How does a protein grip a surface crowded with carboxylates, each of them comfortable in water? That was the problem posed by the TRAM domain of RimO, the ribosomal protein uS12 methylthiotransferase of Streptomyces avermitilis, where acidic side chains surrounded a small nonpolar patch.

The target had this sequence: EERVGETVHVLVESIDDEEGAVGRAEHQAPETDGQVLFTSGEGLTVGRMVEAKVVGTEGVDLVAEPLP

The starting binder was this antibody Fv: VH: EVQLVESGGGLVQPGGSLRLSCAASGFTIRRRRMNWVRQAPGKGLEWVGEINSLGSYVTTHYAESVKGRFTISRDDSKNSLYLQMNSLKTEDTAVYYCARLRGGGIIGGPPKPGEAPWGQGTTVTVSS VL: DIVMTQTPLSLSVTPGQPASISCKSSQSLVNSNGRTKLNWVLQKPGQSPQRLIYEASNRDSGVPDRFSGSGSGTDFTLKISRVEAEDVGVYYCMQYRYGYTFGQGTKLEIK

Backbone model:
Amino acid sequence: EERVGETVHVLVESIDDEEGAVGRAEHQAPETDGQVLFTSGEGLTVGRMVEAKVVGTEGVDLVAEPLP
Amino acid sequence: EVQLVESGGGLVQPGGSLRLSCAASGFTIRRRRMNWVRQAPGKGLEWVGEINSLGSYVTTHYAESVKGRFTISRDDSKNSLYLQMNSLKTEDTAVYYCARLRGGGIIGGPPKPGEAPWGQGTTVTVSS
Amino acid sequence: DIVMTQTPLSLSVTPGQPASISCKSSQSLVNSNGRTKLNWVLQKPGQSPQRLIYEASNRDSGVPDRFSGSGSGTDFTLKISRVEAEDVGVYYCMQYRYGYTFGQGTKLEIK
Repeated sequence: EERVGETVHVLVESIDDEEGAVGRAEHQAPETDGQVLFTSGEGLTVGRMVEAKVVGTEGVDLVAEPLP
Repeated sequence: EVQLVESGGGLVQPGGSLRLSCAASGFTIRRRRMNWVRQAPGKGLEWVGEINSLGSYVTTHYAESVKGRFTISRDDSKNSLYLQMNSLKTEDTAVYYCARLRGGGIIGGPPKPGEAPWGQGTTVTVSS
Repeated sequence: DIVMTQTPLSLSVTPGQPASISCKSSQSLVNSNGRTKLNWVLQKPGQSPQRLIYEASNRDSGVPDRFSGSGSGTDFTLKISRVEAEDVGVYYCMQYRYGYTFGQGTKLEIK
């Protein structure tokens, strides 16, 4: 909740064409940080860094919208 | 066994309200797009609306014919989907289905469309 | 707004004969990942709808191989190579690239 509205840089790790995509934010500590859940997988490419706006959370995970 | 079961239909007067429920079993609705679809007597299928819920982020979308009158919600702890229908009109008379309309698959992996269950439907009659 | 148009709206077919149903969309249904966002749905008499074909051409599990889907972009076809009595019902195409839209339905009957 406190991070809602932030822009994060996210490495795209996997994409489900209909159920969204999962990534990891740049500079997160790998053992303690959650994933980034993308609101859409459309237009994303696995292995690329994208900018996304944080729009919610689920436990330790961030929920983010990809930015153009 | 993957299953969706709708309930809460009935007879209601124009201007009234009704709340439909849809209980899912055999799969979790968490993080999945879920839909309501209706079918008026003797007519085709008409999409009503969609909910997607990712933790605290919830989106809903509605057909223009119901926007402002219908609200979709969900309770992940009960694995259930709801349709609140207000300001009902005779044109809303239909069988209402909950359904998972989309499937998917990891890009670059084998196709895996997922289950696309439909419930049995619950009947809403809006009549004077 | 996207328009989905099915033809014909009604078919009467002798058992064992082929059937073909057309579905046209007012816009391309291919998304940015190259996936075609069109499904075919069958509603048998007295039953709930069920998905038959996903992404234009892929049969769902348990769907007999006499059913086939084809097409890309805006023009789609569902074919039944040899119609059987259990195939009666109403067939809908459904797009899900831009929201959700069902075609009007095609009623298949046995002669």

Every structure and binding outcome here was computed, and none was measured. H: and L: mark the binder's heavy and light chains, each numbered sequentially, and residues without a prefix belong to the target. Each design was built on the best so far, the incumbent, and its substitutions were kept only if it surpassed that incumbent.

We begin with H:I107R/L:Y96F. H:I107, in CDR-H3, paired backbones with I15 and rested against I15 and D17, while L:Y96, in CDR-L3, lay against E18. The predicted outcome was essentially no change in affinity. The arginine only grazed I15, the phenylalanine made no lasting contact, and L:K37 lost its salt bridge to E18. New contacts between L:S32 and E42 may have compensated.

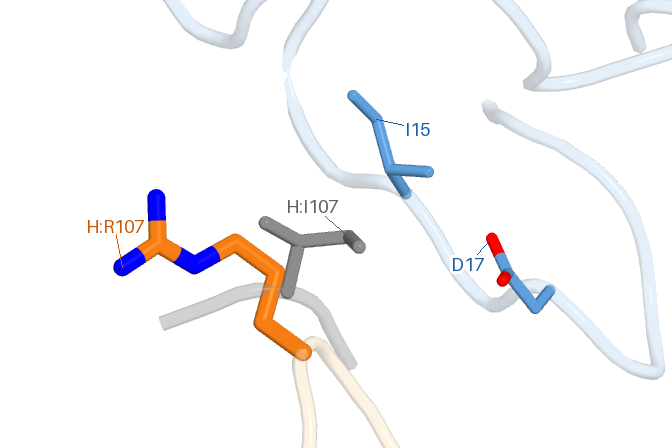
H:I107R beside I15 and D17, with the old side chain gray, the new one orange and target residues blue. Dashes in these pictures mark polar contacts in a single prediction; the description keeps to bonds found in a majority of the models.

Next came H:G55H/H:R102E. H:G55, in CDR-H2, hydrogen-bonded through its backbone to E58, and H:R102, in CDR-H3, leaned on E18. The model's guess was that the pair greatly weakened binding. No reliable binding mode emerged. A glutamate near E18 plausibly caused repulsion, though the histidine may also have contributed.

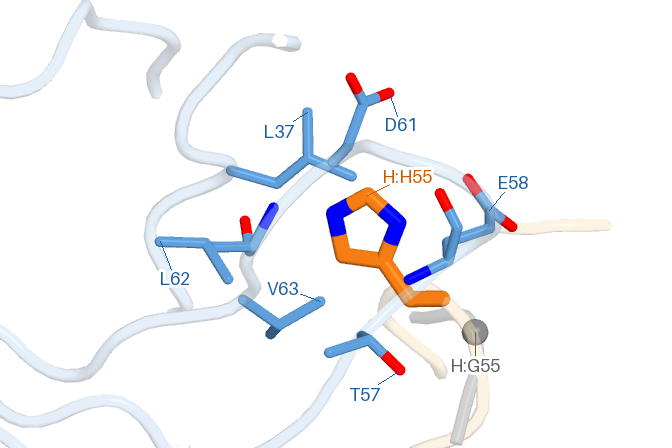
H:G55H, overlaid on the incumbent's pose, near L37, T57 and E58.

In H:R31S/H:L54I, the original CDR-H1 arginine formed salt bridges with E58 and D61 and touched L37, while the CDR-H2 leucine nestled against T39 and V63. Under these substitutions, predicted affinity fell steeply. The binder could not be placed with confidence, so lost charge pairing and an ill-fitting branched side chain were only candidate explanations.

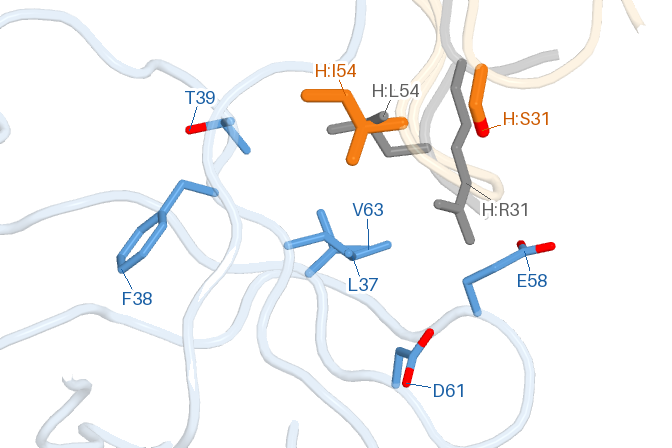
H:R31S/H:L54I with L37, T39, E58, D61 and V63.

H:G55H/L:K37H replaced the glycine bonded to E58 and a CDR-L1 lysine that bridged D17 and E18. The prediction was a large loss of affinity. The geometry was uncertain, but histidine, shorter and mostly neutral, was probably a poor stand-in for lysine.

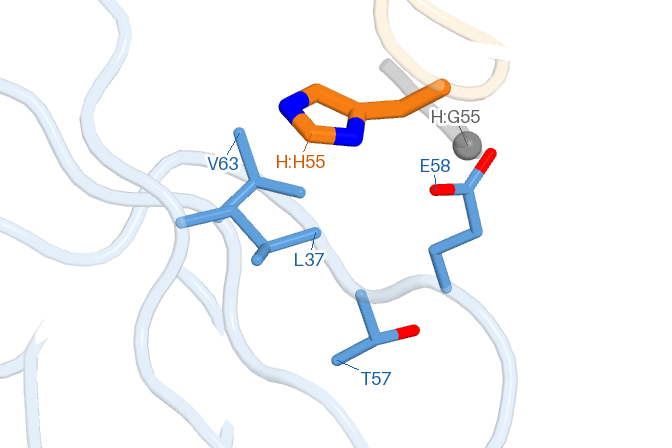
H:G55H with L37, T57, E58 and V63.

H:Y57Q/L:Y96H exchanged two tyrosines. H:Y57, in CDR-H2, covered T39, V55 and V63 and hydrogen-bonded to E65, and L:Y96 touched E18. The model suggested much weaker binding. It offered no trustworthy arrangement, but I suspect that glutamine could not cover the valines as the ring had.

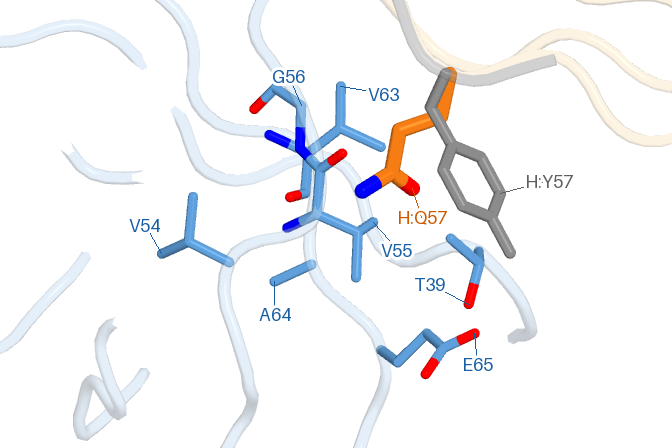
H:Y57Q, overlaid on the incumbent's pose, near T39, V55, V63 and E65.

H:R30D/L:K37D reversed the charges of a CDR-H1 arginine paired with E58 and the lysine paired with D17 and E18. Computed affinity moved downward. The binder shifted, leaving H:D30 near E58 and L:D37 near E42, and CDR-H2 lost contacts with T39, E58 and E65. Trading attraction for repulsion was the likely cause.

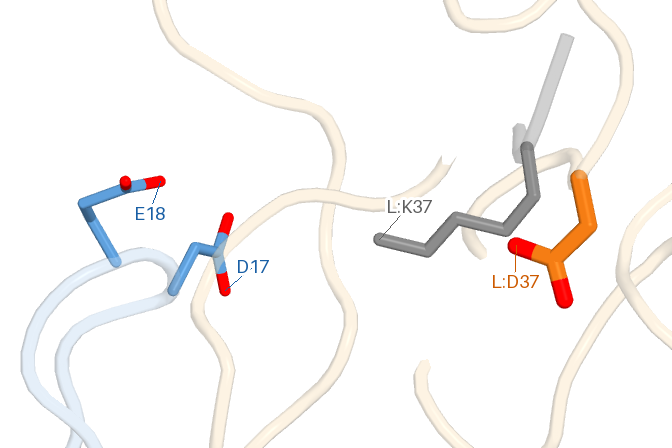
L:K37D with D17 and E18.

H:R31N/L:N31K altered the arginine that bridged E58 and D61, along with a CDR-L1 asparagine hydrogen-bonded to D17. The predicted result was a severe loss of affinity. No dependable complex was found. A positive charge added on the light chain apparently could not replace the one removed from the heavy chain.

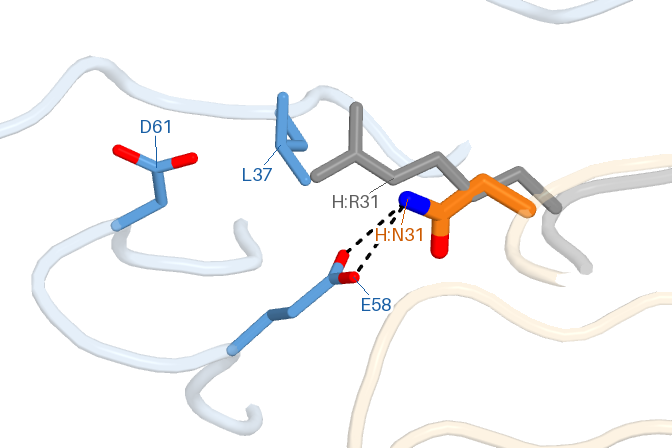
H:R31N with L37, E58 and D61.

H:R32H/H:L54H replaced a CDR-H1 arginine that merely brushed E19 and the leucine seated on T39 and V63. The calculation indicated that this sharply weakened binding. The placement was unresolved, though a polar ring may have suited the leucine's seat poorly.

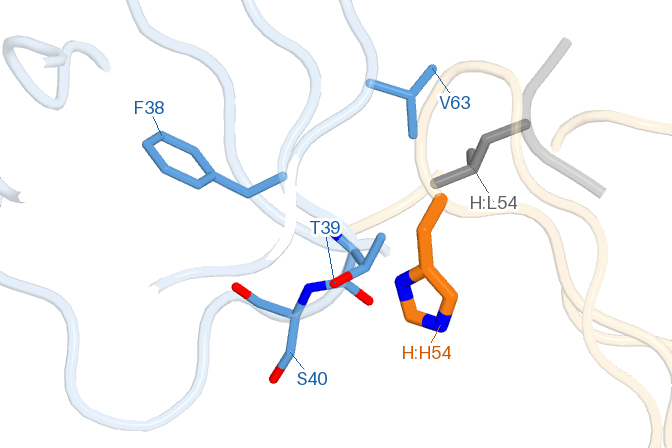
H:L54H, overlaid on the incumbent's pose, near F38, T39 and V63.

In H:G104R/L:N31D, the CDR-H3 glycine had skimmed D16 and E18, and the asparagine had bonded to D17. Expected affinity hardly moved. The binder itself shifted, with H:R104 grazing D17 and L:D31 approaching the like-charged E42. New salt bridges from H:R100 to E18 and H:K112 to E19 perhaps offset the bonds lost at T57 and E58.

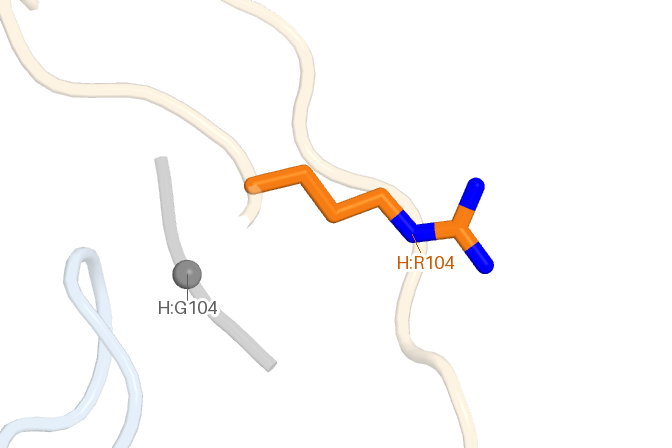
H:G104R, with the incumbent superimposed on the new pose and no target residue near enough to draw.

H:S56H/H:Y57F changed neighbours in CDR-H2. The serine hydrogen-bonded to the backbone of T57 through both main chain and side chain, and the tyrosine covered the valine patch and reached E65. The predicted outcome was a major loss of affinity. Without a credible structure, I could not separate disturbed bonding along the target's strand from removal of the tyrosine hydroxyl.

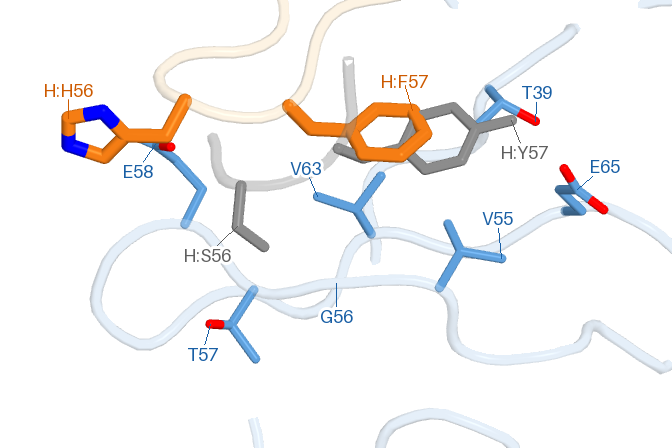
H:S56H/H:Y57F with V55, T57, V63 and E65.

H:R30G/H:L54V removed an arginine paired with E58 and shortened the leucine on T39 and V63. The model's estimate was that binding became far weaker. No convincing orientation emerged, possibly because both charge pairing and nonpolar reach had been reduced.

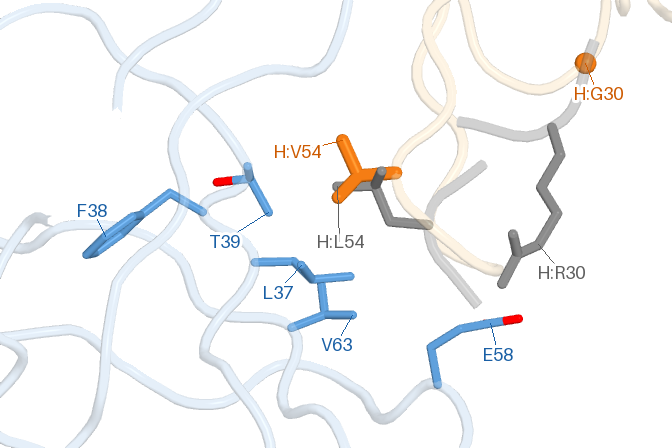
H:R30G/H:L54V with T39, E58 and V63.

H:R31V/H:R33P took two arginines from CDR-H1, one bridging E58 and D61, the other lightly touching E18 and T39. Modelled affinity dropped a long way. The contacts could not be established, but the loop had lost positive charge, and proline may have distorted it.

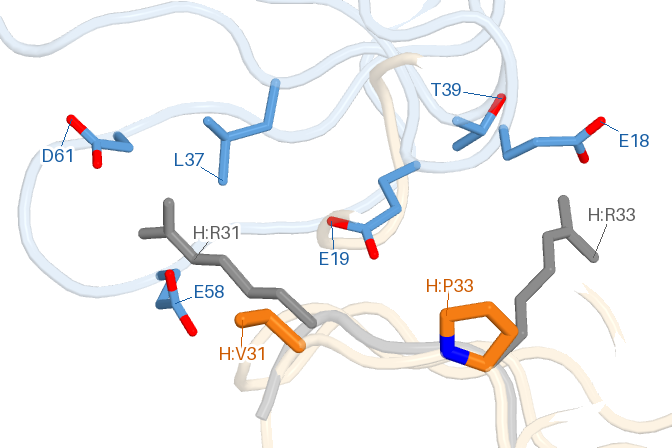
H:R31V/H:R33P, overlaid on the incumbent's pose, near E18, T39, E58 and D61.

H:N52F/L:Y96R replaced a CDR-H2 asparagine with no regular partner and the tyrosine against E18. The predicted outcome was a gain of affinity, and this design became the incumbent. L:R96 still lay against E18 and added a salt bridge to it, while H:F52 just brushed E19 and T39. H:Y57 lost its hydrogen bond to E65, suggesting that this bond was dispensable. The salt bridge was an appealing explanation, although neither substitution was tested alone.

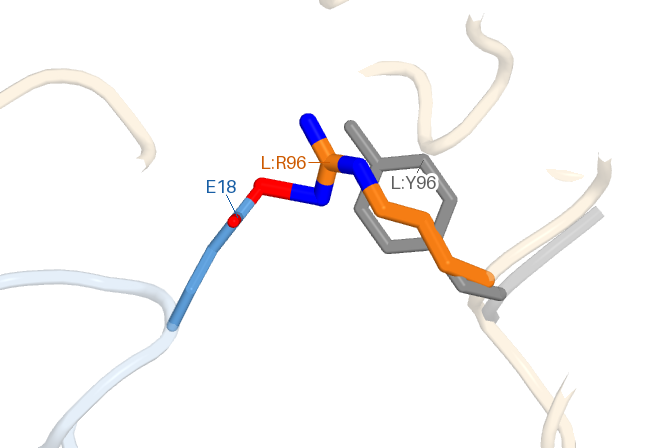
L:Y96R with E18.

On that background came H:G114K/L:R35N. The CDR-H3 glycine had no persistent contact, and the CDR-L1 arginine by now only grazed D17. The model's guess was that the pair strengthened binding, so both were carried into a new incumbent. L:N35 hydrogen-bonded to D17, while H:K114 found no stable partner. H:R30, H:R33 and H:F52 settled against E58, E18 and E19 respectively, and H:I107 lost its packing against I15 and D17. The shorter amide may have fitted better, or the lysine may have attracted the target from a distance.

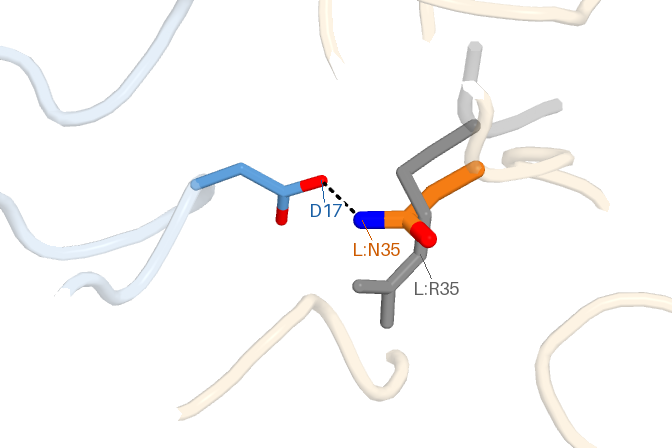
L:R35N with D17.

H:R33W/H:G108T followed. In this incumbent, H:R33 rested on E18 and hydrogen-bonded with E18 and E19, whereas H:G108, in CDR-H3, scarcely reached E13 and S14. Predicted affinity moved sharply downward. The binding geometry was unclear, but a bulky, neutral indole seemed ill suited to the arginine's acidic surroundings.

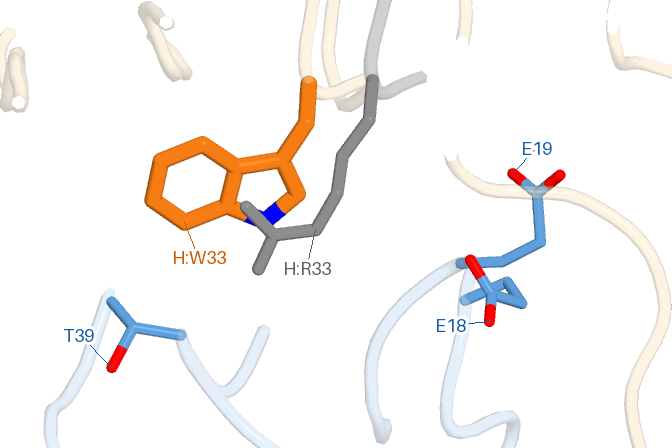
H:R33W with E18, E19 and T39.

H:R31H/H:L54T revisited the arginine at L37, E58 and D61 and the leucine at T39 and V63. The computed outcome was a large loss of affinity. H:H31 offered only a hydrogen bond to E58, while H:T54 contacted L37, T39 and V63. H:R32 gained a salt bridge to E19, but H:S56 lost its backbone pairing with T57. The new contacts probably could not repay the loss of that pairing and of H:R31's salt bridges.

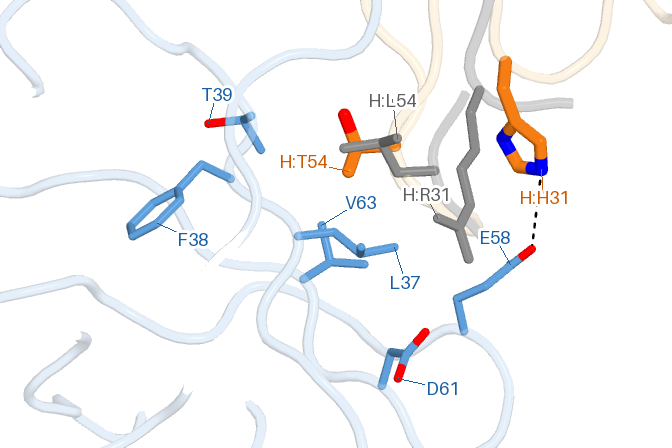
H:R31H/H:L54T with L37, T39, E58, D61 and V63.

H:G105K/H:G108E put charges on two CDR-H3 glycines, the first in glancing contact with D17, the second with E13 and S14. The model suggested that this greatly weakened binding. H:K105 only brushed D16, although H:E108 paired backbones with I15 and touched V46, and H:I107 regained its packing. Meanwhile, H:R102 lost a salt bridge to D16, and H:R33 and H:F52 no longer rested on E18 and E19. The loop may have gained its new contacts at the expense of more valuable ones.

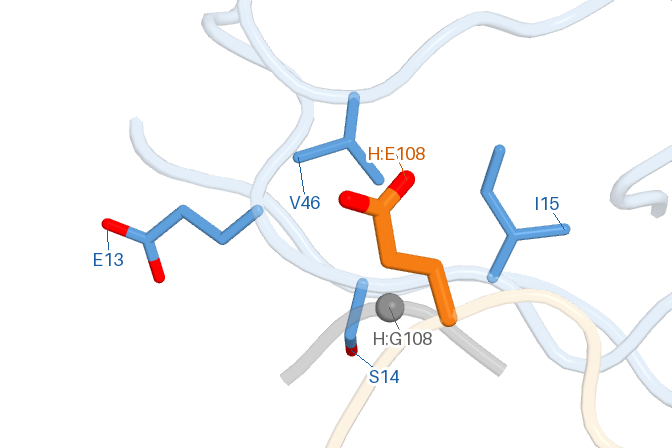
H:G108E with E13, S14, I15 and V46.

H:G55R/H:Y57L changed the glycine bonded to E58 and the tyrosine over T39, V55 and V63. Under this pair, expected affinity fell heavily. H:R55 kept the backbone bond and lay along E58, so a side chain could be accommodated there. However, H:L57 made no lasting contact, and H:R31 traded its salt bridge with E58 for one with E19. Losing the aromatic cover may have let the interface rearrange, though the new arginine could share the blame.

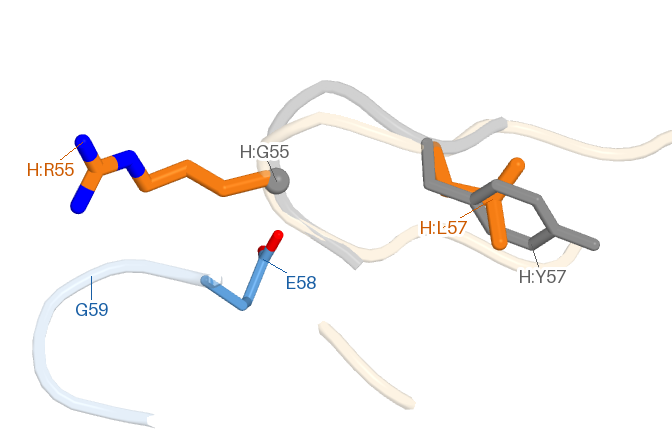
H:G55R/H:Y57L near E58 and G59, with the incumbent superimposed on the new pose.

The best design overall therefore carried H:N52F/H:G114K/L:R35N/L:Y96R. It was predicted to bind far better than the starting antibody, with moderate confidence in the modelled interface.

This was its sequence: VH: EVQLVESGGGLVQPGGSLRLSCAASGFTIRRRRMNWVRQAPGKGLEWVGEIFSLGSYVTTHYAESVKGRFTISRDDSKNSLYLQMNSLKTEDTAVYYCARLRGGGIIGGPPKPKEAPWGQGTTVTVSS VL: DIVMTQTPLSLSVTPGQPASISCKSSQSLVNSNGNTKLNWVLQKPGQSPQRLIYEASNRDSGVPDRFSGSGSGTDFTLKISRVEAEDVGVYYCMQRRYGYTFGQGTKLEIK

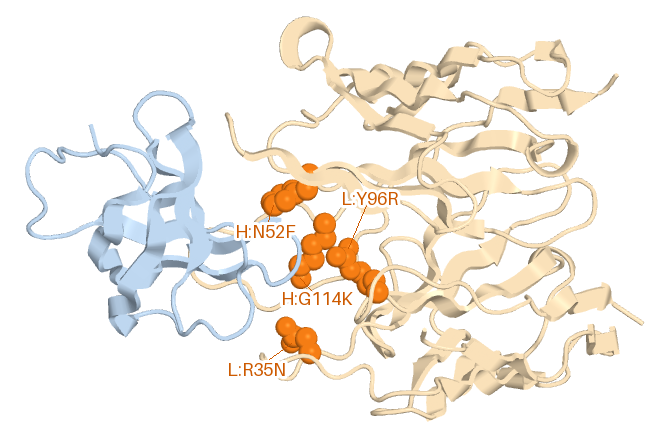
The whole final complex, with the target pale blue, the binder pale orange and the substituted side chains as orange spheres.

So what did this target want? The predictions favored positive side chains placed directly against its acids: H:R30 at E58, H:R31 at E58 and D61, and H:R33, H:R100, H:R102, H:K112, L:K37 and L:R96 around the stretch from D16 to E19. Neutral groups had a place too, with L:N31 and L:N35 hydrogen-bonding to D17 and H:F52 lying against E19. In CDR-H2, they favored leucine at H:54 and tyrosine at H:57 over the patch formed by T39, V55 and V63, with the small H:G55 and H:S56 bonding to E58 and T57.

They disfavored acids in place of the interface's basic residues, removal of H:R31 or H:R33, reshaping of H:54 to H:57, and charging the glycines at H:105 and H:108 together. Because substitutions always came in pairs, each single-position preference remained an inference. Taken together, the predictions favored adding well-placed partners for the carboxylates while preserving the nonpolar packing and backbone bonds beside them.